The target is a DUF5104 domain-containing protein from Oscillospiraceae.

Target sequence: MKLRNINRGLVLGGVLALGVVCYTVYDNNQFKTSKPEIEQTMRDYIADLTSANVGSSDKLKSQLTDFVNKHYADYTTSDNEYASSKSGLLEEINQAEVAAQGGDITSAEYDIKEMSINKSGADGAKVTMIYNVCYDVSKGDPTFLTTNGISTMTSGNYTNSDNYEPSTSSYKAIFSYENAEFYLLRTSDGWKIATSSDYGYGEDYNFDDNNSDSVADESKAESEIVPDSSAENTDSEGADSVE

Starting minibinder: MIEVEAELDGDEVYVEIRYPRGTRLELIIPADIKQVRVRDPNNGKRYEVRLRVADGSVDTEVTEL

Predicted starting complex, target first:
Amino acid sequence: MKLRNINRGLVLGGVLALGVVCYTVYDNNQFKTSKPEIEQTMRDYIADLTSANVGSSDKLKSQLTDFVNKHYADYTTSDNEYASSKSGLLEEINQAEVAAQGGDITSAEYDIKEMSINKSGADGAKVTMIYNVCYDVSKGDPTFLTTNGISTMTSGNYTNSDNYEPSTSSYKAIFSYENAEFYLLRTSDGWKIATSSDYGYGEDYNFDDNNSDSVADESKAESEIVPDSSAENTDSEGADSVE
Amino acid sequence: MIEVEAELDGDEVYVEIRYPRGTRLELIIPADIKQVRVRDPNNGKRYEVRLRVADGSVDTEVTEL
């Protein structure tokens, strides 16, 4: 190898750097054309999630199981730094206790306030969302799925320590999610969710949180022009690190 | 710990529950309901919120279950 010849090393380094830049521009442009599909995937996901929580408690587990199987990737891979949420969510649904007092969600509405869509690897995307969900509850103590797992709430009275009486009146539950995060993978069956969280992963999860200061269309314009791992080769010239 | 605020408006109590990581839950429940139990989605901890209506206001007491 003639890397000690400065002229030949500069030419080789230049060709490799140009190749990395060209691939990065191509890959980023391909992602831009995927953003509308990812947005529709997330809109369908929220619509289907809220719908899957509606109905009688005796059908709830099958509705939620079908929802998770439809929207979540089966799959953990060396190409994805995150484990899939699917098996955990299915286990929580299977183990969920449906209250004997029969609290049912009778209707659901949602409102997606903001959506930010950013590239995460070659076949991945990070989506952050701000959204609300309003559930109407017919009575008592519903069990329902969130993007983070099975949840419950109770609304009632104790007449003594052993005599709980759930509410017989309807009520509303309004959830506001300001930090919801989703990692998606492109699969042969379209975009699927690998991981989901209603509250984000917090400070231990070390993501660059791209600003979402706009509606969903503007979030599609948010750029990762050059992936950080690709750009590091262009910054330092790999020949320097050989010495 | 969750943070809870409650307000009486007519025959209904509005209970706002803030979870530590930014999720909020607002319950709009009949004013004769004396308690609500909720689960923190982040860590699975359960809480009981007791409600006491007096003199046109609502006091809350939060207990981890």
């Amino acid at each position: 190898m003639k890397l000690r010849n400065i002229n030949r090393g500069l030419v080789l380094g230049g060709v490799l750097a140009l190749g990395v830049v060209c691939y990065t521009v191509y890959d980023n442009n391909q992602f831009k054309t995927s953003k509308p599909e990812i947005e529709q995937t997330m809109r369908d996901y929220i619509a289907d999630l809220t719908s899957a929580n509606v109905g009688s408690s005796d059908k709830l587990k099958s509705q939620l199981t079908d929802f998770v199987n439809k929207h979540y990737a089966d799959y953990t891979t060396s190409d994805n730094e995150y484990a899939s949420s699917k098996s955990g969510l299915l286990e929580e649904i299977n183990q969920a206790e449906v209250a004997a007092q029969g609290g049912d969600i009778t209707s659901a509405e949602y409102d997606i306030k903001e959506m930010s869509i950013n590239k995460s690897g070659a076949d991945g995307a990070k989506v952050t969302m701000i959204y609300n969900v309003c559930y109407d509850v017919s009575k008592g103590d519903p069990t329902f799925l969130t993007t983070n797992g099975i949840s419950t709430m109770t609304s009632g009275n104790y007449t003594n320590s052993d005599n709980y009486e759930p509410s017989t009146s309807s009520y509303k539950a309004i959830f506001s999610y300001e930090n919801a995060e989703f990692y998606l993978l492109r699969t042969s069956d379209g975009w699927k969710i690998a991981t989901s969280s209603d509250y984000g992963y917090g400070e231990d999860y070390n993501f660059d949180d791209n600003n979402s200061d706009s509606v969903a269309d503007e979030s599609k314009a948010e750029s990762e022009i050059v992936p950080d791992s690709s750009a590091e080769n262009t910054d330092s010239e790999g020949a320097d690190s050989v010495e | 710990m969750i943070e809870v605020e409650a307000e009486l408006d007519g025959d209904e109590v509005y209970v706002e529950i803030r979870y530590p990581r930014g999720t909020r839950l607002e319950l709009i429940i009949p004013a004769d309901i004396k308690q609500v139990r909720v689960r923190d989605p982040n860590n699975g901890k359960r809480y009981e919120v007791r409600l006491r209506v007096a003199d046109g206001s609502v006091d809350t007491e939060v207990t981890e279950l």

Every structure and every effect on binding described here is predicted by computation, not measured.

The first step is Ile29Asn, in the binder's third strand, where the isoleucine rests against target Tyr171. Predicted affinity decreases sharply, and the variant cannot be placed reliably on the target. Asparagine is similar in size but polar, so it is probably a poor replacement for a hydrocarbon side chain beside an aromatic ring. The starting design remains the reference, the best design so far and the one on which each new swap is made.

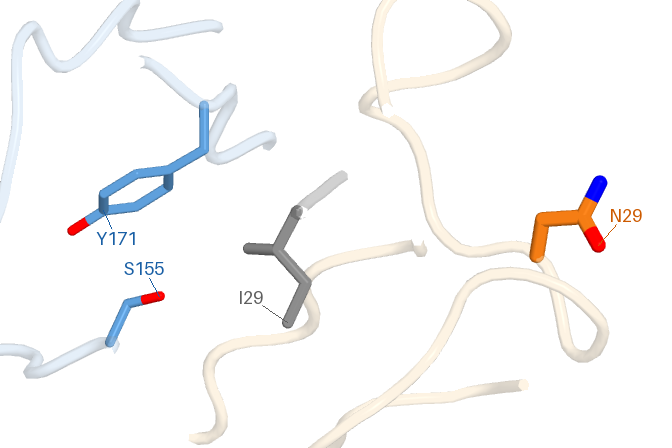
Ile29Asn overlaid on the earlier pose, with the old side chain in gray, the new one in orange, and target Ser155 and Tyr171 in blue. Here and below, any dashes link polar atoms that lie close in one sampled model; the text follows the consensus of the predictions, so the two can differ.

Asp32Tyr changes the loop after that strand, where the aspartate takes part in a backbone hydrogen bond with target Asn157. Computed binding goes far down, leaving no dependable bound arrangement to inspect. Aspartate often stabilizes turns, and a bulky tyrosine may disturb the loop shape that presents this bond. The swap is dropped.

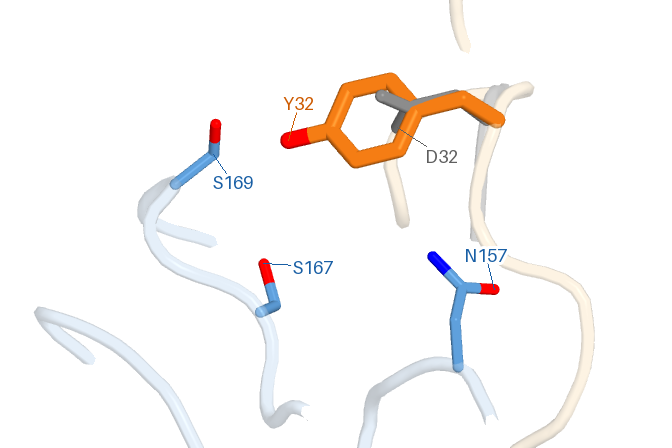
Asp32Tyr overlaid on the earlier pose, near target Asn157, Ser167 and Ser169.

Next comes Arg37Pro, in the binder's fourth strand. The arginine pairs its backbone with target Thr154, lies against Thr154 and Tyr158, and hydrogen-bonds to Tyr158. The variant ranks far worse than the reference. Proline touches target Thr154 and Tyr164 but makes none of the old hydrogen bonds, and a new bond from binder Arg21 to the backbone of target Gly200 does not compensate. Proline has no backbone NH to donate, which likely breaks the strand pairing here, although the loss of arginine's side chain may also count.

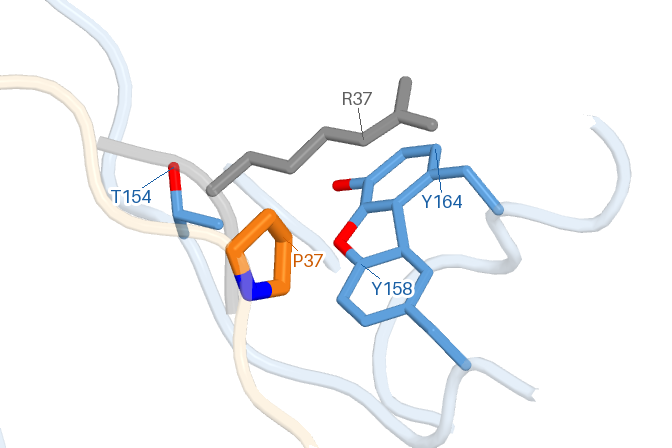
Arg37Pro with target Thr154, Tyr158 and Tyr164.

Leu25Val shortens a third-strand side chain that sits against target Ala173 and Phe175. This swap is predicted to diminish binding greatly. Valine keeps Phe175 but loses Ala173, and the binder shifts on the target. Both residues are hydrophobic, so the difference is probably one of reach and shape. Leucine stays.

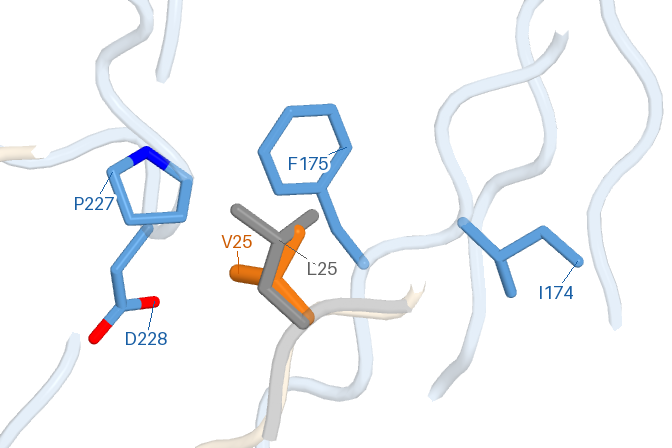
Leu25Val, with the old binder overlaid on the new pose, near target Ile174, Phe175, Pro227 and Asp228.

Ile33Ser falls in the loop between the binder's third and fourth strands, where isoleucine contacts target Gly156 and Ser167. The variant underperforms badly in silico and yields no trustworthy complex. Glycine leaves its backbone open to a neighbor's side chain, and a small, polar serine probably cannot cover that surface as isoleucine does. The reference is unchanged.

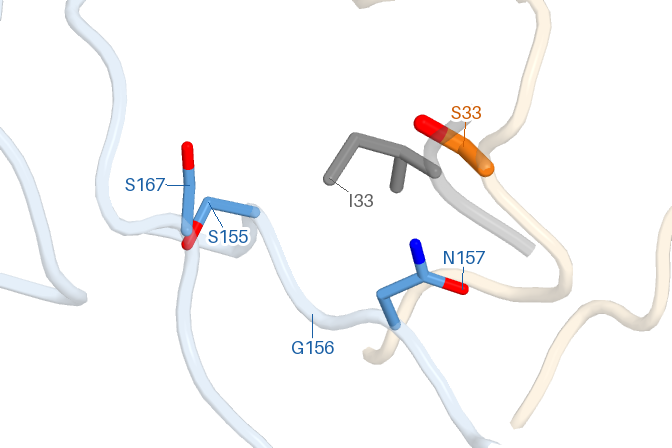
Ile33Ser with target Ser155, Gly156, Asn157 and Ser167.

Thr23Pro alters the loop leading into the third strand. The threonine leans on target Tyr177 and hydrogen-bonds to the backbone of target Asp198. Predicted affinity increases greatly. Proline keeps the Tyr177 contact and adds target Phe175, while the bond to Asp198 disappears, as does a backbone hydrogen bond between binder Arg21 and target Asn179. Proline rings fit well against aromatic rings, and their rigidity may also steady the entry to the strand, apparently outweighing the lost bonds. Unlike position 37, this site has no strand pairing to interrupt. The Pro23 design becomes the reference.

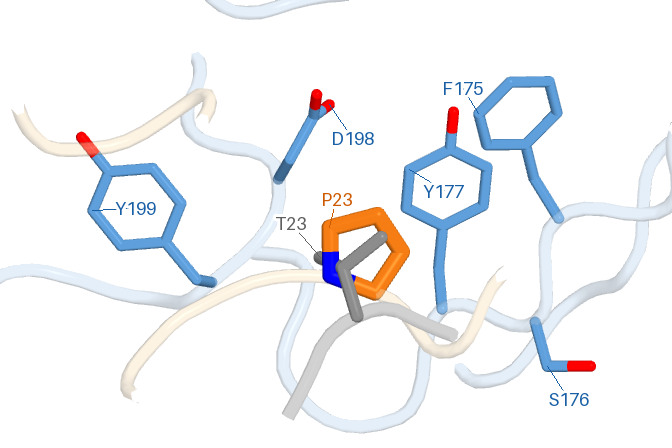
Thr23Pro with target Phe175, Tyr177, Asp198 and Tyr199.

On this background, Leu25Gln puts an amide where leucine meets target Ala173 and Phe175. Computed binding goes down. Glutamine holds on to Phe175 alone, while binder Arg21 picks up a hydrogen bond to the backbone of target Tyr201. Glutamine is not short of length, which suggests that the site also needs leucine's branched, nonpolar tip. The swap is not kept.

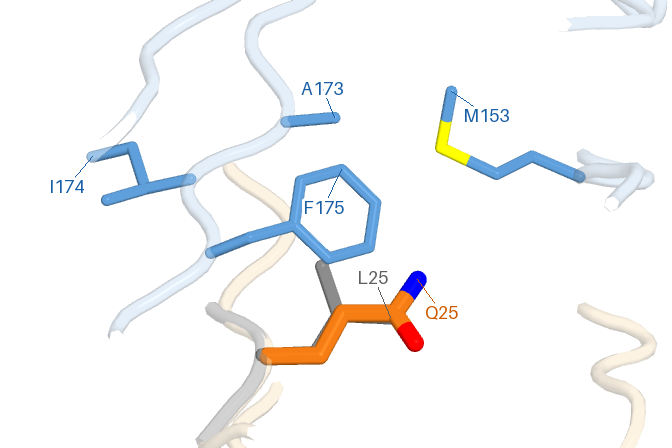
Leu25Gln with target Met153, Ala173, Ile174 and Phe175.

Leu25Glu replaces the same leucine, beside target Ala173 and Phe175, with a negatively charged residue. The result ranks far worse than the reference. Again only the Phe175 contact survives at this position. The binder also moves, and its Arg37 loses a backbone hydrogen bond to target Thr154. Taking water away from a carboxylate is costly on a nonpolar surface, which may be why glutamate fares worse than glutamine.

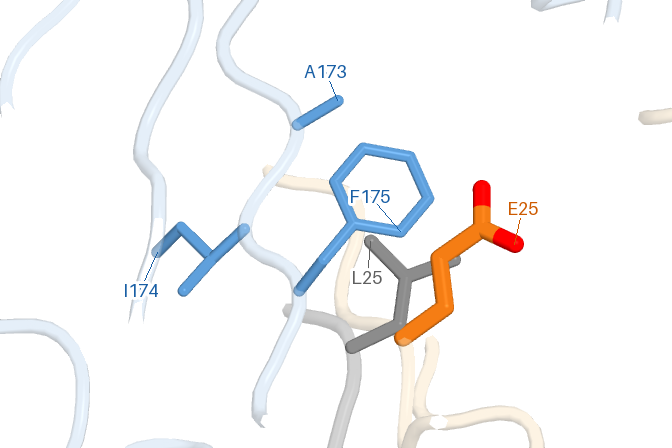
Leu25Glu with target Ala173, Ile174 and Phe175.

Arg24Met changes the neighboring third-strand residue. In the reference, this arginine pairs backbones with target Ser176, touches it, makes a further hydrogen bond to it, and forms a salt bridge with target Glu178. The swap is predicted to diminish binding. Methionine retains the backbone pairing and packing with Ser176 and reaches target Tyr201, but gives up the extra hydrogen bond and the salt bridge. Elsewhere, binder Leu27 gains contact with target Tyr171, and binder Asp32 loses its bond to target Asn157. The polar interactions seem to be worth more than the added packing, and Arg24 stays.

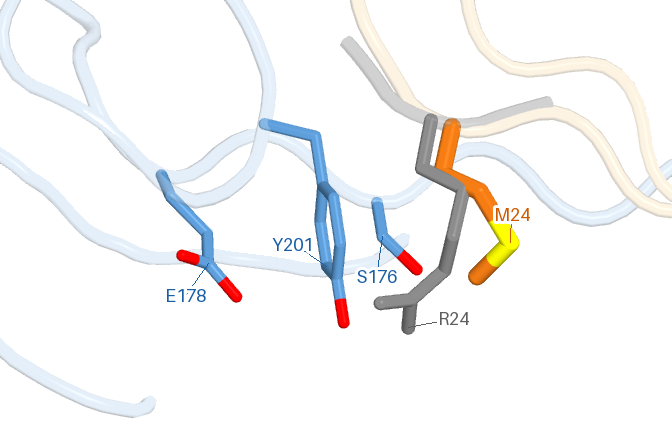
Arg24Met with target Ser176, Glu178 and Tyr201.

Leu25Asn exchanges the leucine on target Ala173 and Phe175 for a polar residue of similar shape. Predicted affinity decreases steeply. Asparagine touches only Phe175, and binder Arg37 loses a backbone hydrogen bond to target Thr154. Valine, glutamine, glutamate and asparagine all forfeit Ala173, so the likeliest reading is that this site needs leucine's reach and its hydrophobicity together.

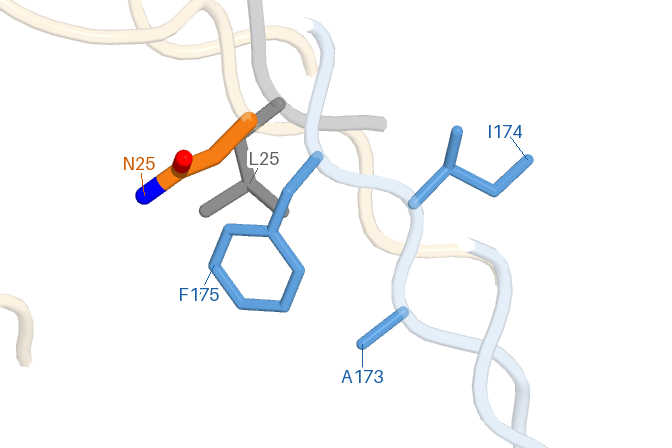
Leu25Asn with target Ala173, Ile174 and Phe175.

Pro30Ala removes a ring at the end of the third strand, where proline rests on target Ser169. Computed binding is essentially unchanged. Alanine only grazes Ser169, and binder Asp32 loses its backbone bond to target Asn157. Neither the ring nor that bond appears essential, which suggests that Asp32Tyr did more than remove a hydrogen bond. The reference keeps Pro30.

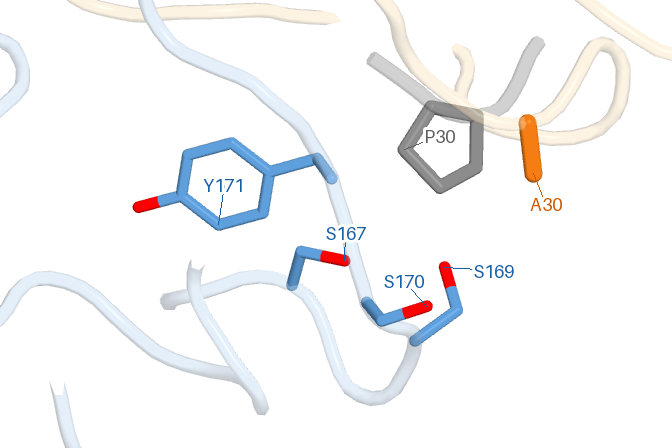
Pro30Ala with target Ser167, Ser169, Ser170 and Tyr171.

Gln35Val lies in the fourth strand, where glutamine pairs its backbone with target Gly156 and contacts target Tyr158. The variant outperforms the reference in silico. Valine preserves both interactions and adds target Tyr164. Other binder residues gain contacts too: Leu27 with target Tyr171, Ile33 with target Ser155, and Arg37 with target Tyr164. Valine branches close to the backbone, favors strand geometry and offers the tyrosines a nonpolar surface, so it plausibly helps the binder settle more snugly. The new reference carries both Pro23 and Val35.

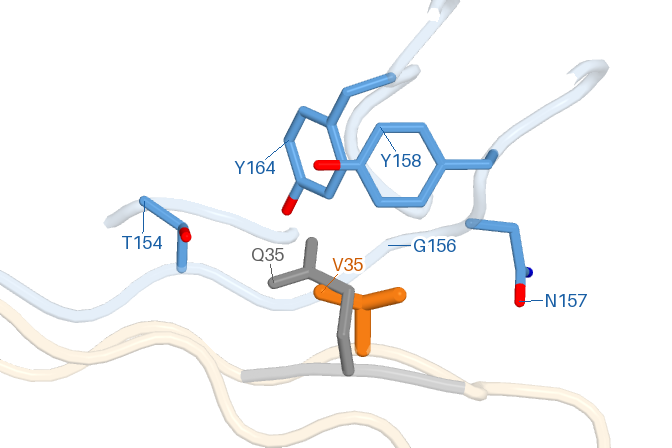
Gln35Val with target Gly156, Tyr158 and Tyr164.

Ile28Trp enlarges a third-strand residue that pairs backbones with target Lys172 and lies alongside it. Computed binding goes down by a wide margin, and no convincing placement of the binder emerges. Isoleucine suits both a strand and the hydrocarbon stem of lysine, whereas the broad tryptophan ring may get in the way of the pairing. The reference stands.

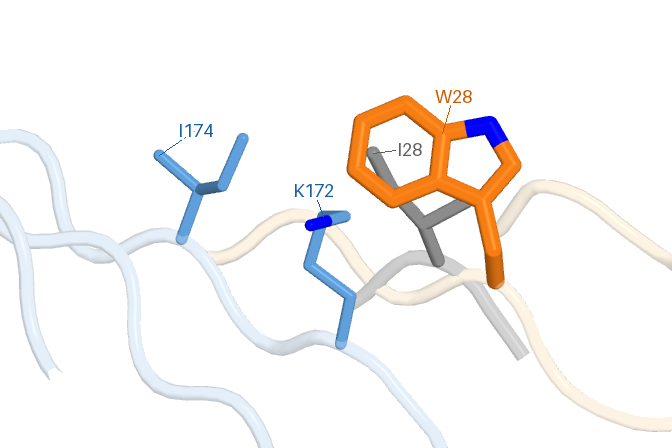
Ile28Trp with target Lys172 and Ile174.

Pro30Tyr introduces an aromatic side chain where the reference's proline now just brushes target Ser169, Ser170 and Tyr171. It ranks far worse, and the modelled complex is too uncertain for its contacts to explain why. Since alanine is tolerated, tyrosine's bulk is a likelier cause than the loss of proline. Light contact does not necessarily mean there is room to spare.

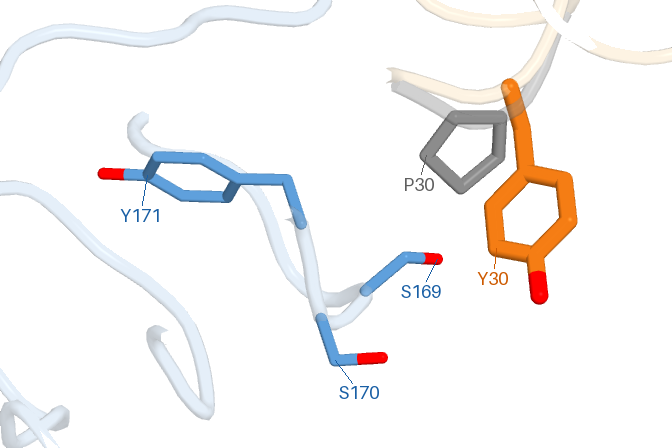
Pro30Tyr with target Ser169, Ser170 and Tyr171.

Leu27Glu places a charge in the middle of the third strand, where leucine nestles against target Tyr171 and Ala173. The variant underperforms severely in silico, with no reliable bound structure. As with glutamate at position 25, the probable cost is a carboxylate facing a largely nonpolar patch. Leu27 is retained.

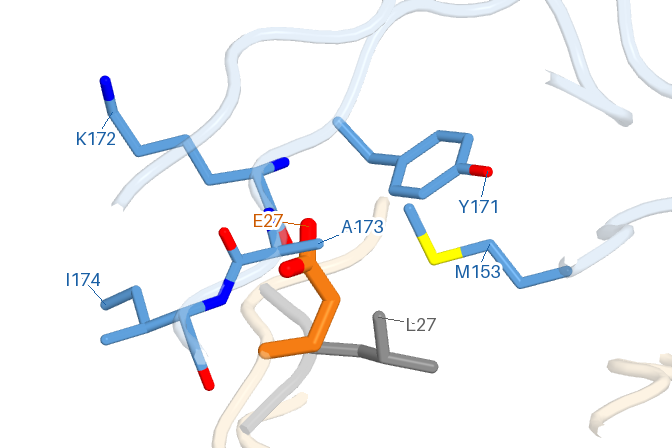
Leu27Glu overlaid on the earlier pose, near target Met153, Tyr171 and Ala173.

The best design overall is Thr23Pro/Gln35Val, which ranks far better than the start and has a confidently predicted interface.

Final sequence: MIEVEAELDGDEVYVEIRYPRGPRLELIIPADIKVVRVRDPNNGKRYEVRLRVADGSVDTEVTEL

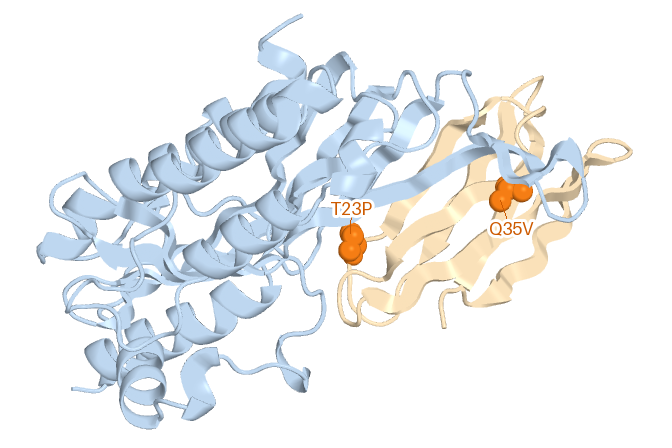
The final complex, with the target in pale blue, the binder in pale orange, and the side chains changed by Thr23Pro/Gln35Val as orange spheres.

The predictions favor a binder that pairs backbones with two stretches of this target. Binder Arg24, Glu26 and Ile28 pair with target Ser176, Ile174 and Lys172, respectively, while binder Lys34 and Val35 pair with target Gly156, and binder Arg37 with target Thr154.

Around that framework, they favor medium-sized nonpolar side chains on the binder: Pro23 against target Phe175 and Tyr177, Leu25 across Ala173 and Phe175, Leu27 and Ile29 on Tyr171, Ile33 over Gly156, and Val35 against Tyr158 and Tyr164. Polar residues have their places as well, with arginine preferred to methionine at binder position 24 and aspartate to tyrosine at 32. Position 30 accepts either proline or alanine.

For predicted binding, the changes to avoid are polar or charged side chains at binder positions 25, 27, 29 and 33, a shorter hydrophobic one at 25, large aromatic rings at 28, 30 and 32, and proline where the backbone pairs with the target, as at 37.